# Editing a minibinder against a bacterial helix-hairpin-helix domain-containing protein

Target sequence: MLIVSLSGMGFAADGQVDLNAGTAKELQQLPGVGKGLAKRIVDYRTANGPFKTVEDLIKVKGIGKKTFAKIQDRLTVGSSPQAASSE

Starting binder: SEEEEERALELARRVAREVVREYRRNGEKLELEEVRDDVLNRVDMIDPEAMLIVAGKDEDGLRKLERIIRRLIQ

Folding the sequences together gives this model.
Amino acid sequence: MLIVSLSGMGFAADGQVDLNAGTAKELQQLPGVGKGLAKRIVDYRTANGPFKTVEDLIKVKGIGKKTFAKIQDRLTVGSSPQAASSE
Amino acid sequence: SEEEEERALELARRVAREVVREYRRNGEKLELEEVRDDVLNRVDMIDPEAMLIVAGKDEDGLRKLERIIRRLIQ
Repeated sequence: MLIVSLSGMGFAADGQVDLNAGTAKELQQLPGVGKGLAKRIVDYRTANGPFKTVEDLIKVKGIGKKTFAKIQDRLTVGSSPQAASSE
Repeated sequence: SEEEEERALELARRVAREVVREYRRNGEKLELEEVRDDVLNRVDMIDPEAMLIVAGKDEDGLRKLERIIRRLIQ
């Protein structure tokens, strides 16, 4: 049993990144997403509003089918409830 | 600067040639947008600052990259 944990590296158990709430640094944790692409993702949602589905990520130039296939299971869009709104 | 843009575009051109060569080897369809996105992804992994210069807010870098790719895929 290995219980020793290193302080300051607390994200090892986090399996998903929220496209709408994730910071540029959190987005960079995705395979195939570097600093430049993370910035483009943040810029896209700032200009166009929050992502509605994980598939909307393909609309960001620099994220093609190959990159999306690698990361899609690590993405979530958890900021908008799907339940019927009482509005 | 112009010098930084030229270096970034030269890196992007080298990457674009590799991407097109791979697609042809694998029998993949050569579509501008798909090749462009693959190139940008690879440039970002090599040199994120170059990626930001090519794919910055103004569209000049992207237009130049797309022109390079069009010549390669014809």

All structures and binding effects described here were computed, and none was measured.

## N41T and R63K

The first mutant changed the binder's N to T at position 41 and R to K at position 63, and predicted binding was improved. N41 had hydrogen-bonded to the backbone of target G32. T41 instead packed against G32 and bonded to the backbone of target G62, plausibly bridging the two loops. Neither residue at 63 made lasting contact. Both edits entered the running best.

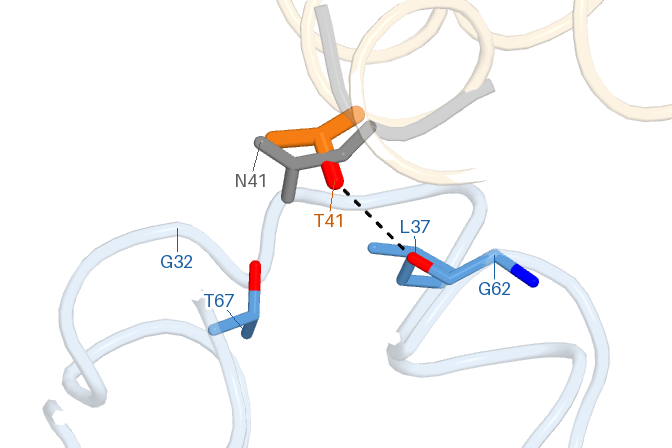
N41T near target G32, L37, G62 and T67, with the old side chain gray, the new one orange and target residues blue. In every panel, a dashed line is a polar contact in that particular model; the text follows the consensus of the predictions, so the two can differ.

## D44S and M51D

With D to S at position 44 and M to D at position 51, the predicted effect was negative. D44 had hydrogen-bonded to the backbone of target G34, G36 and L37, whereas S44 bonded only to G32. D51 traded methionine's packing on target G36, L37 and R40 for a bond to the G36 backbone. A new salt bridge from binder E49 to target K35 evidently did not compensate.

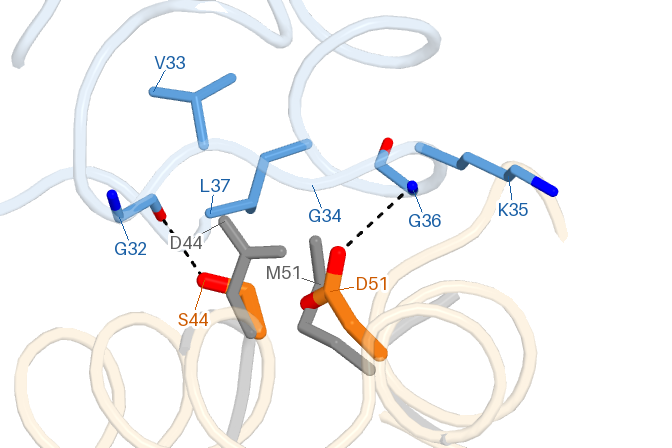
D44S and M51D near target G32 to L37, with the old binder superposed on the new pose.

## D38G and D44N

Changing D to G at position 38 and D to N at position 44 made the binder far less likely to bind, by the model. No reliable pose emerged. D38 had only grazed target K66, but glycine can weaken a helix, and asparagine lacks the charge that probably anchored D44 to the target backbone.

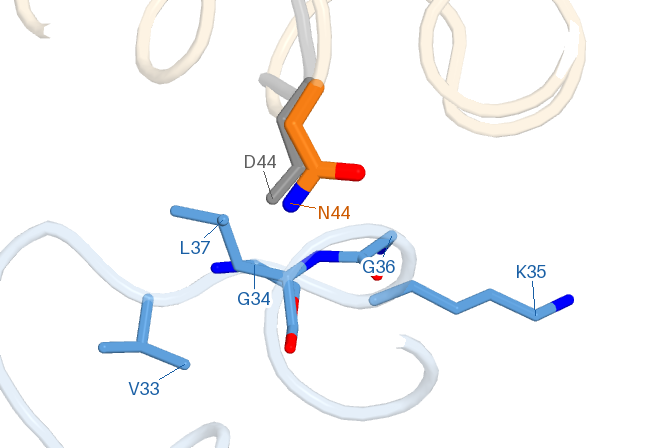
D44N near target V33 to L37, superposed on the earlier design's pose.

## M45Y and L52Q

The mutant with M to Y at position 45 and L to Q at position 52 underperformed in silico. Y45 lost methionine's contact with target G32. L52 had packed against target G36, K39 and R40, while polar Q52 only brushed K35, G36 and K39. Binder M51 also lost its packing on R40, suggesting a looser fit.

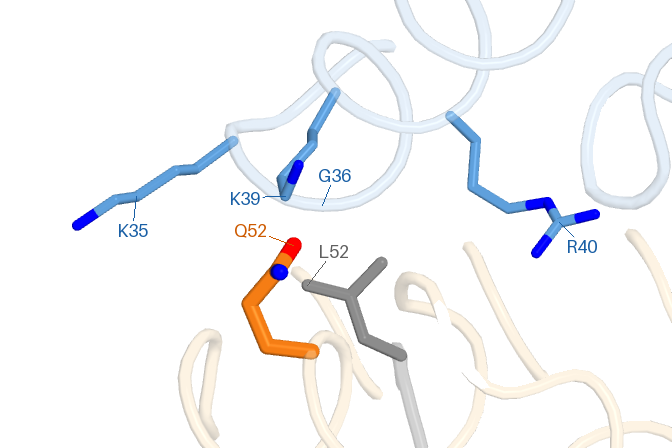
L52Q beside target K35, G36, K39 and R40.

## Y23D and M51Q

Y to D at position 23, with M to Q at position 51, was predicted to destabilize the complex greatly. The binder could not be placed with confidence. Y23 had rested against target K66, and M51 against G36, L37 and R40, so both edits removed nonpolar surface that probably mattered.

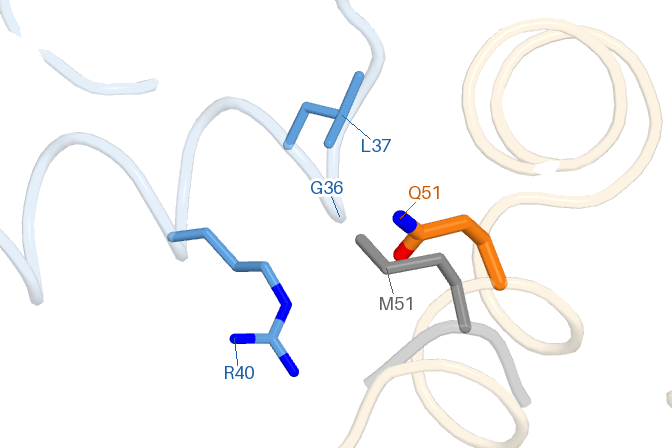
M51Q beside target G36, L37 and R40.

## D38W and L40N

Predicted binding was sharply reduced by D to W at position 38 and L to N at position 40. The pose became uncertain. Tryptophan added bulk where D38 had skimmed target K66, and asparagine replaced the leucine covering target G62. Either could have been responsible.

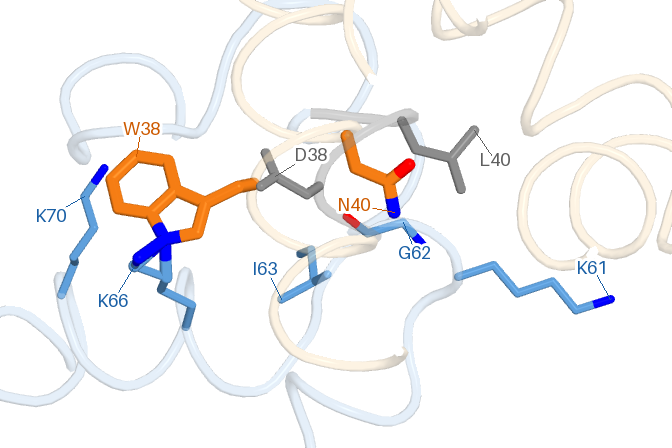
L40N and D38W near target K61, G62, I63, K66 and K70.

## L40V and D44S

Pairing L to V at position 40 with D to S at position 44 had a strongly negative predicted effect. No dependable pose was found. Valine may have been too short to cover target G62. An earlier S44 mutant had kept a pose, which hinted that the loss of L40 added to the damage.

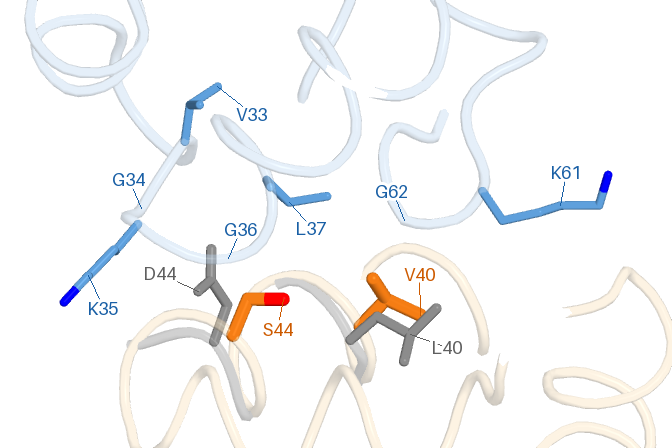
D44S and L40V near target G34, G36, L37 and G62, superposed on the earlier design's pose.

## E33D and M51Q

This mutant carried E to D at position 33 and M to Q at position 51, and it underperformed badly in silico. Position 33 had no persistent target contact in either form. Q51 merely grazed target G36, L37 and R40, where methionine had packed, suggesting that this patch needed a hydrophobic partner.

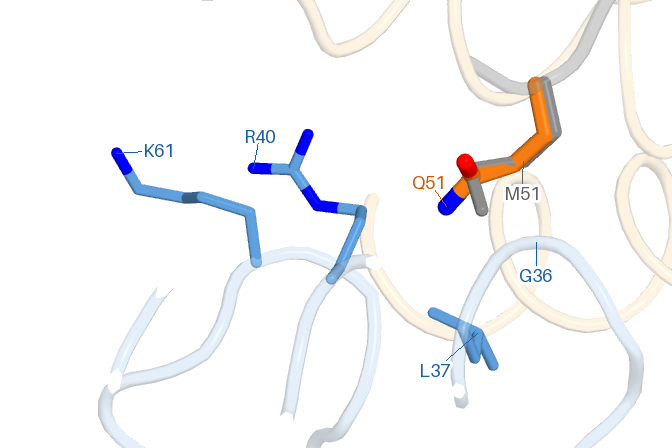
M51Q beside target G36, L37, R40 and K61.

## M45K and L52D

After M to K at position 45 and L to D at position 52, the binder was much less likely to bind, by the model. Neither new residue kept its predecessor's contacts, with target G32 and with G36, K39 and R40 respectively. Binder D44 also stopped packing on target L37. Short, charged aspartate was probably a poor substitute for leucine's nonpolar surface.

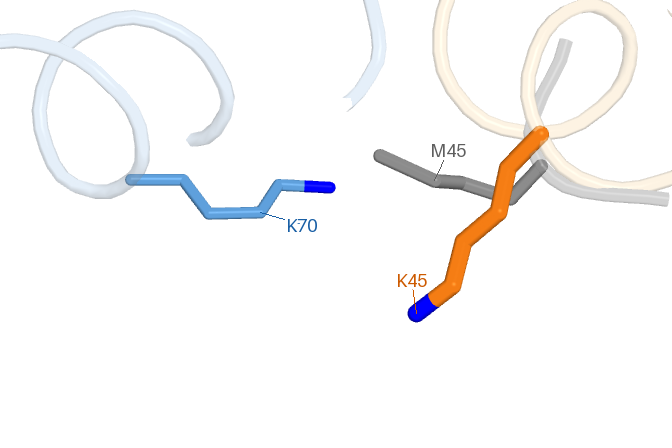
M45K and target K70, with the old binder superposed on the new pose.

## P48G and E49D

P to G at position 48 and E to D at position 49 greatly reduced predicted binding. The model gave no trustworthy pose. P48 had packed on target K35, while E49 had made no regular contact. Losing the rigid proline may also have loosened the start of the binder's third helix.

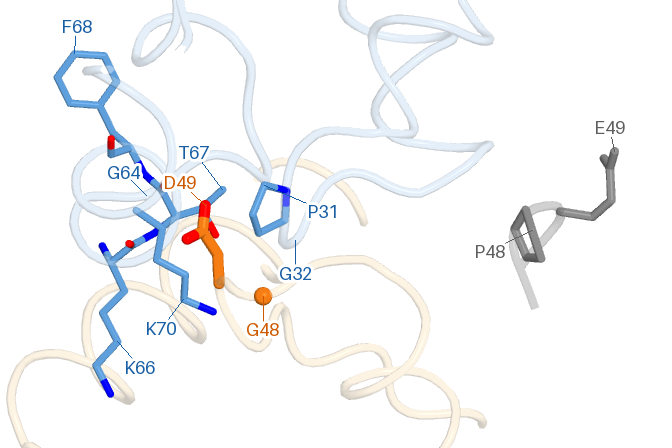
P48G and E49D with target P31, G32, K66 and T67, superposed on the earlier design's pose.

## M51F and I53A

M to F at position 51, together with I to A at position 53, was predicted to stabilize the complex. F51 packed on the same target residues as methionine, G36, L37 and R40, perhaps covering them better with its flat ring. Position 53 had no stable contact before or after. Binder E34 lost a salt bridge to target K65, and binder L52 eased off G36, yet this mutant became the running best.

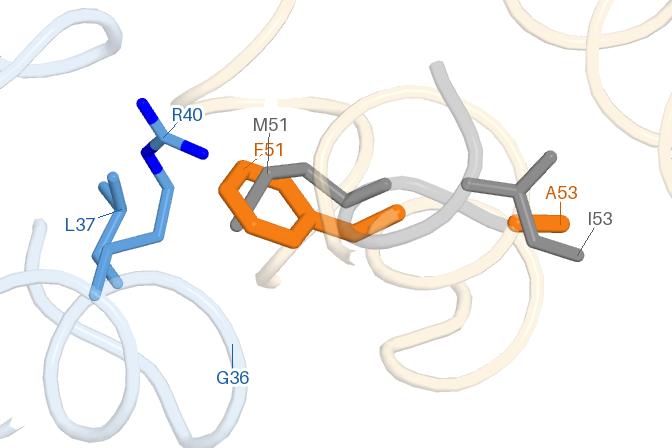
M51F and I53A with target G36, L37 and R40.

## D38N and L52Y

The predicted effect of D to N at position 38 and L to Y at position 52 was negative. N38 brushed target K66 as D38 had, but without the complementary charge. Y52 lost leucine's light contact with target G36 and K39. These small contact changes did not clearly explain the outcome.

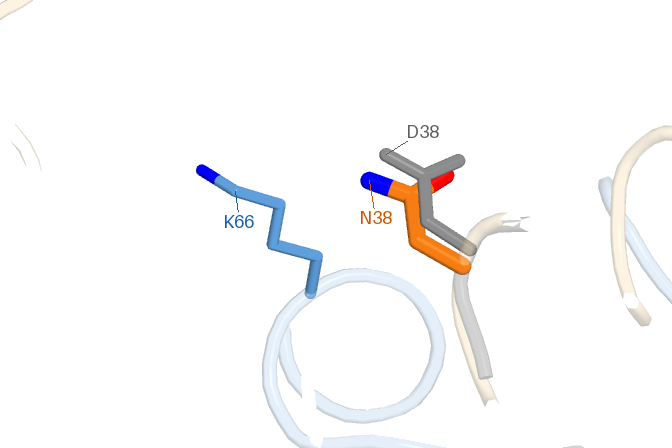
D38N beside target K66.

## D44K and P48D

A mutant with D to K at position 44 and P to D at position 48 was far less likely to bind, by the model. Its placement was unreliable. Lysine could not accept the hydrogen bonds that D44 had apparently taken from the backbone of target G34, G36 and L37. The proline that grazed target K35 was gone too.

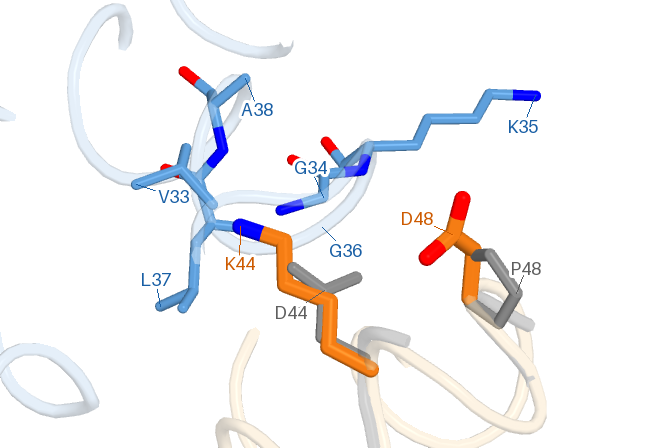
D44K and P48D near target V33 to A38, superposed on the earlier design's pose.

## E34M and D44H

Replacing E with M at position 34 and D with H at position 44 was predicted to destabilize the complex severely. No convincing pose resulted. E34 had lain against target K65, and bulky histidine probably could not mimic the fit of D44 against the target backbone.

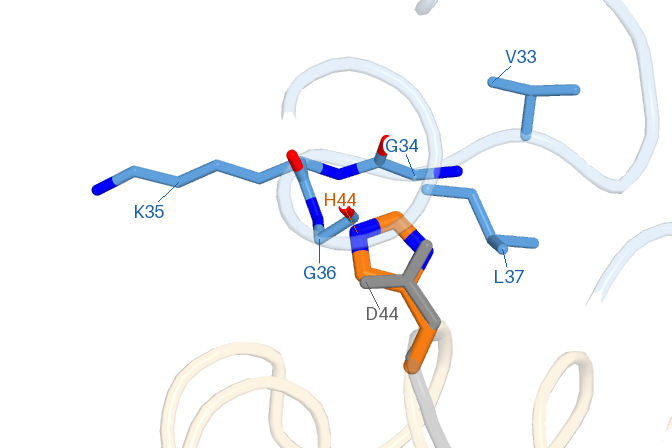
D44H near target V33 to L37, superposed on the earlier design's pose.

## M45K and L62I

With M to K at position 45 and L to I at position 62, the mutant outperformed the running best in silico and replaced it. L62 had only brushed target R40 and K61, whereas I62 packed on K61, presumably along its nonpolar stem. K45 again gave up the contact with target G32, so L52D now looked the likelier cause of the earlier decline.

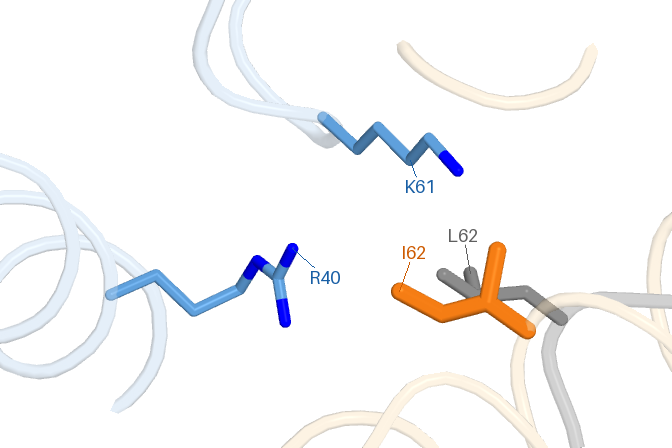
L62I beside target R40 and K61.

## E34Q and R36F

E to Q at position 34 and R to F at position 36 left predicted binding much reduced. The pose was too uncertain to interpret. E34 had packed on target K65, and R36 on target K61 despite their like charges. Relieving that repulsion did not make up for whatever these edits cost.

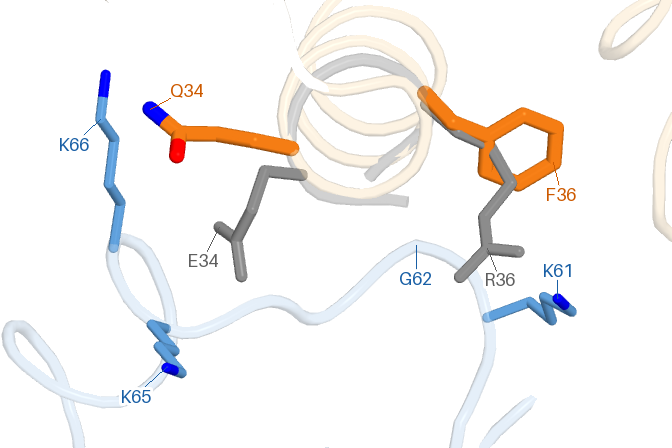
R36F and E34Q near target K61, G62, K65 and K66.

## E28D and D38E

For E to D at position 28 and D to E at position 38, the predicted effect was strongly negative. D28 kept the salt bridge to target K66. D38 had also formed one in the running best, but E38 only grazed target K66 and T67. Binder E49 lost its bridge to target K35 as well. Side-chain length thus seemed to matter even with charge preserved.

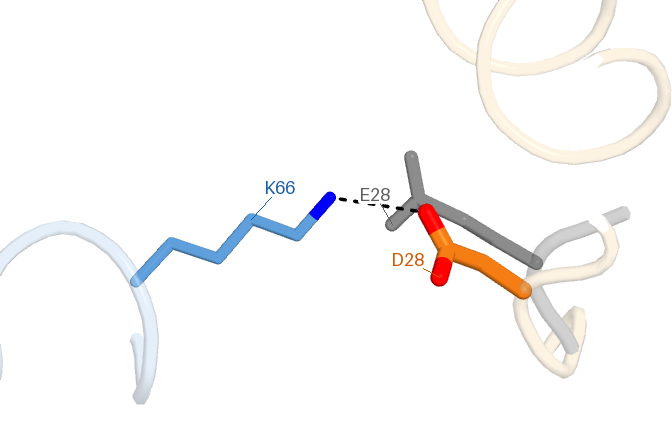
E28D beside target K66.

## The final design

The best design overall carried N41T, M45K, M51F, I53A, L62I and R63K. It far outperformed the starting binder in silico, and its interface was predicted with confidence.

Final binder: SEEEEERALELARRVAREVVREYRRNGEKLELEEVRDDVLTRVDKIDPEAFLAVAGKDEDGIKKLERIIRRLIQ

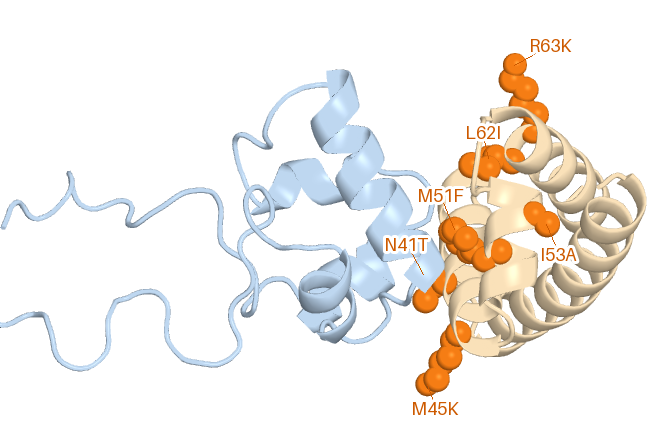
The whole final complex, with the target pale blue, the binder pale orange and side chains that differ from the start as orange spheres.

## What the predictions favored

Because edits came in pairs, preferences at single positions remained inferences. The predictions favored short polar side chains against the target's glycine-rich backbone: binder D44 at G34 to L37, D37 at G62, and T41 between G32 and G62. Every mutant that replaced D44 did worse.

Nonpolar packing surrounded these anchors. Binder F51 covered target G36, L37 and R40, while L40 lay on G62, I62 on K61, P48 on K35 and Y23 on K66. Acidic residues met the target's positive charges, with binder E28 and D38 at K66, E49 at K35, and E59 at R40 and K61.

The predictions argued against polar residues at binder position 51, against replacing L40, P48 or L52, and against altering the acids around target K65 and K66, even conservatively.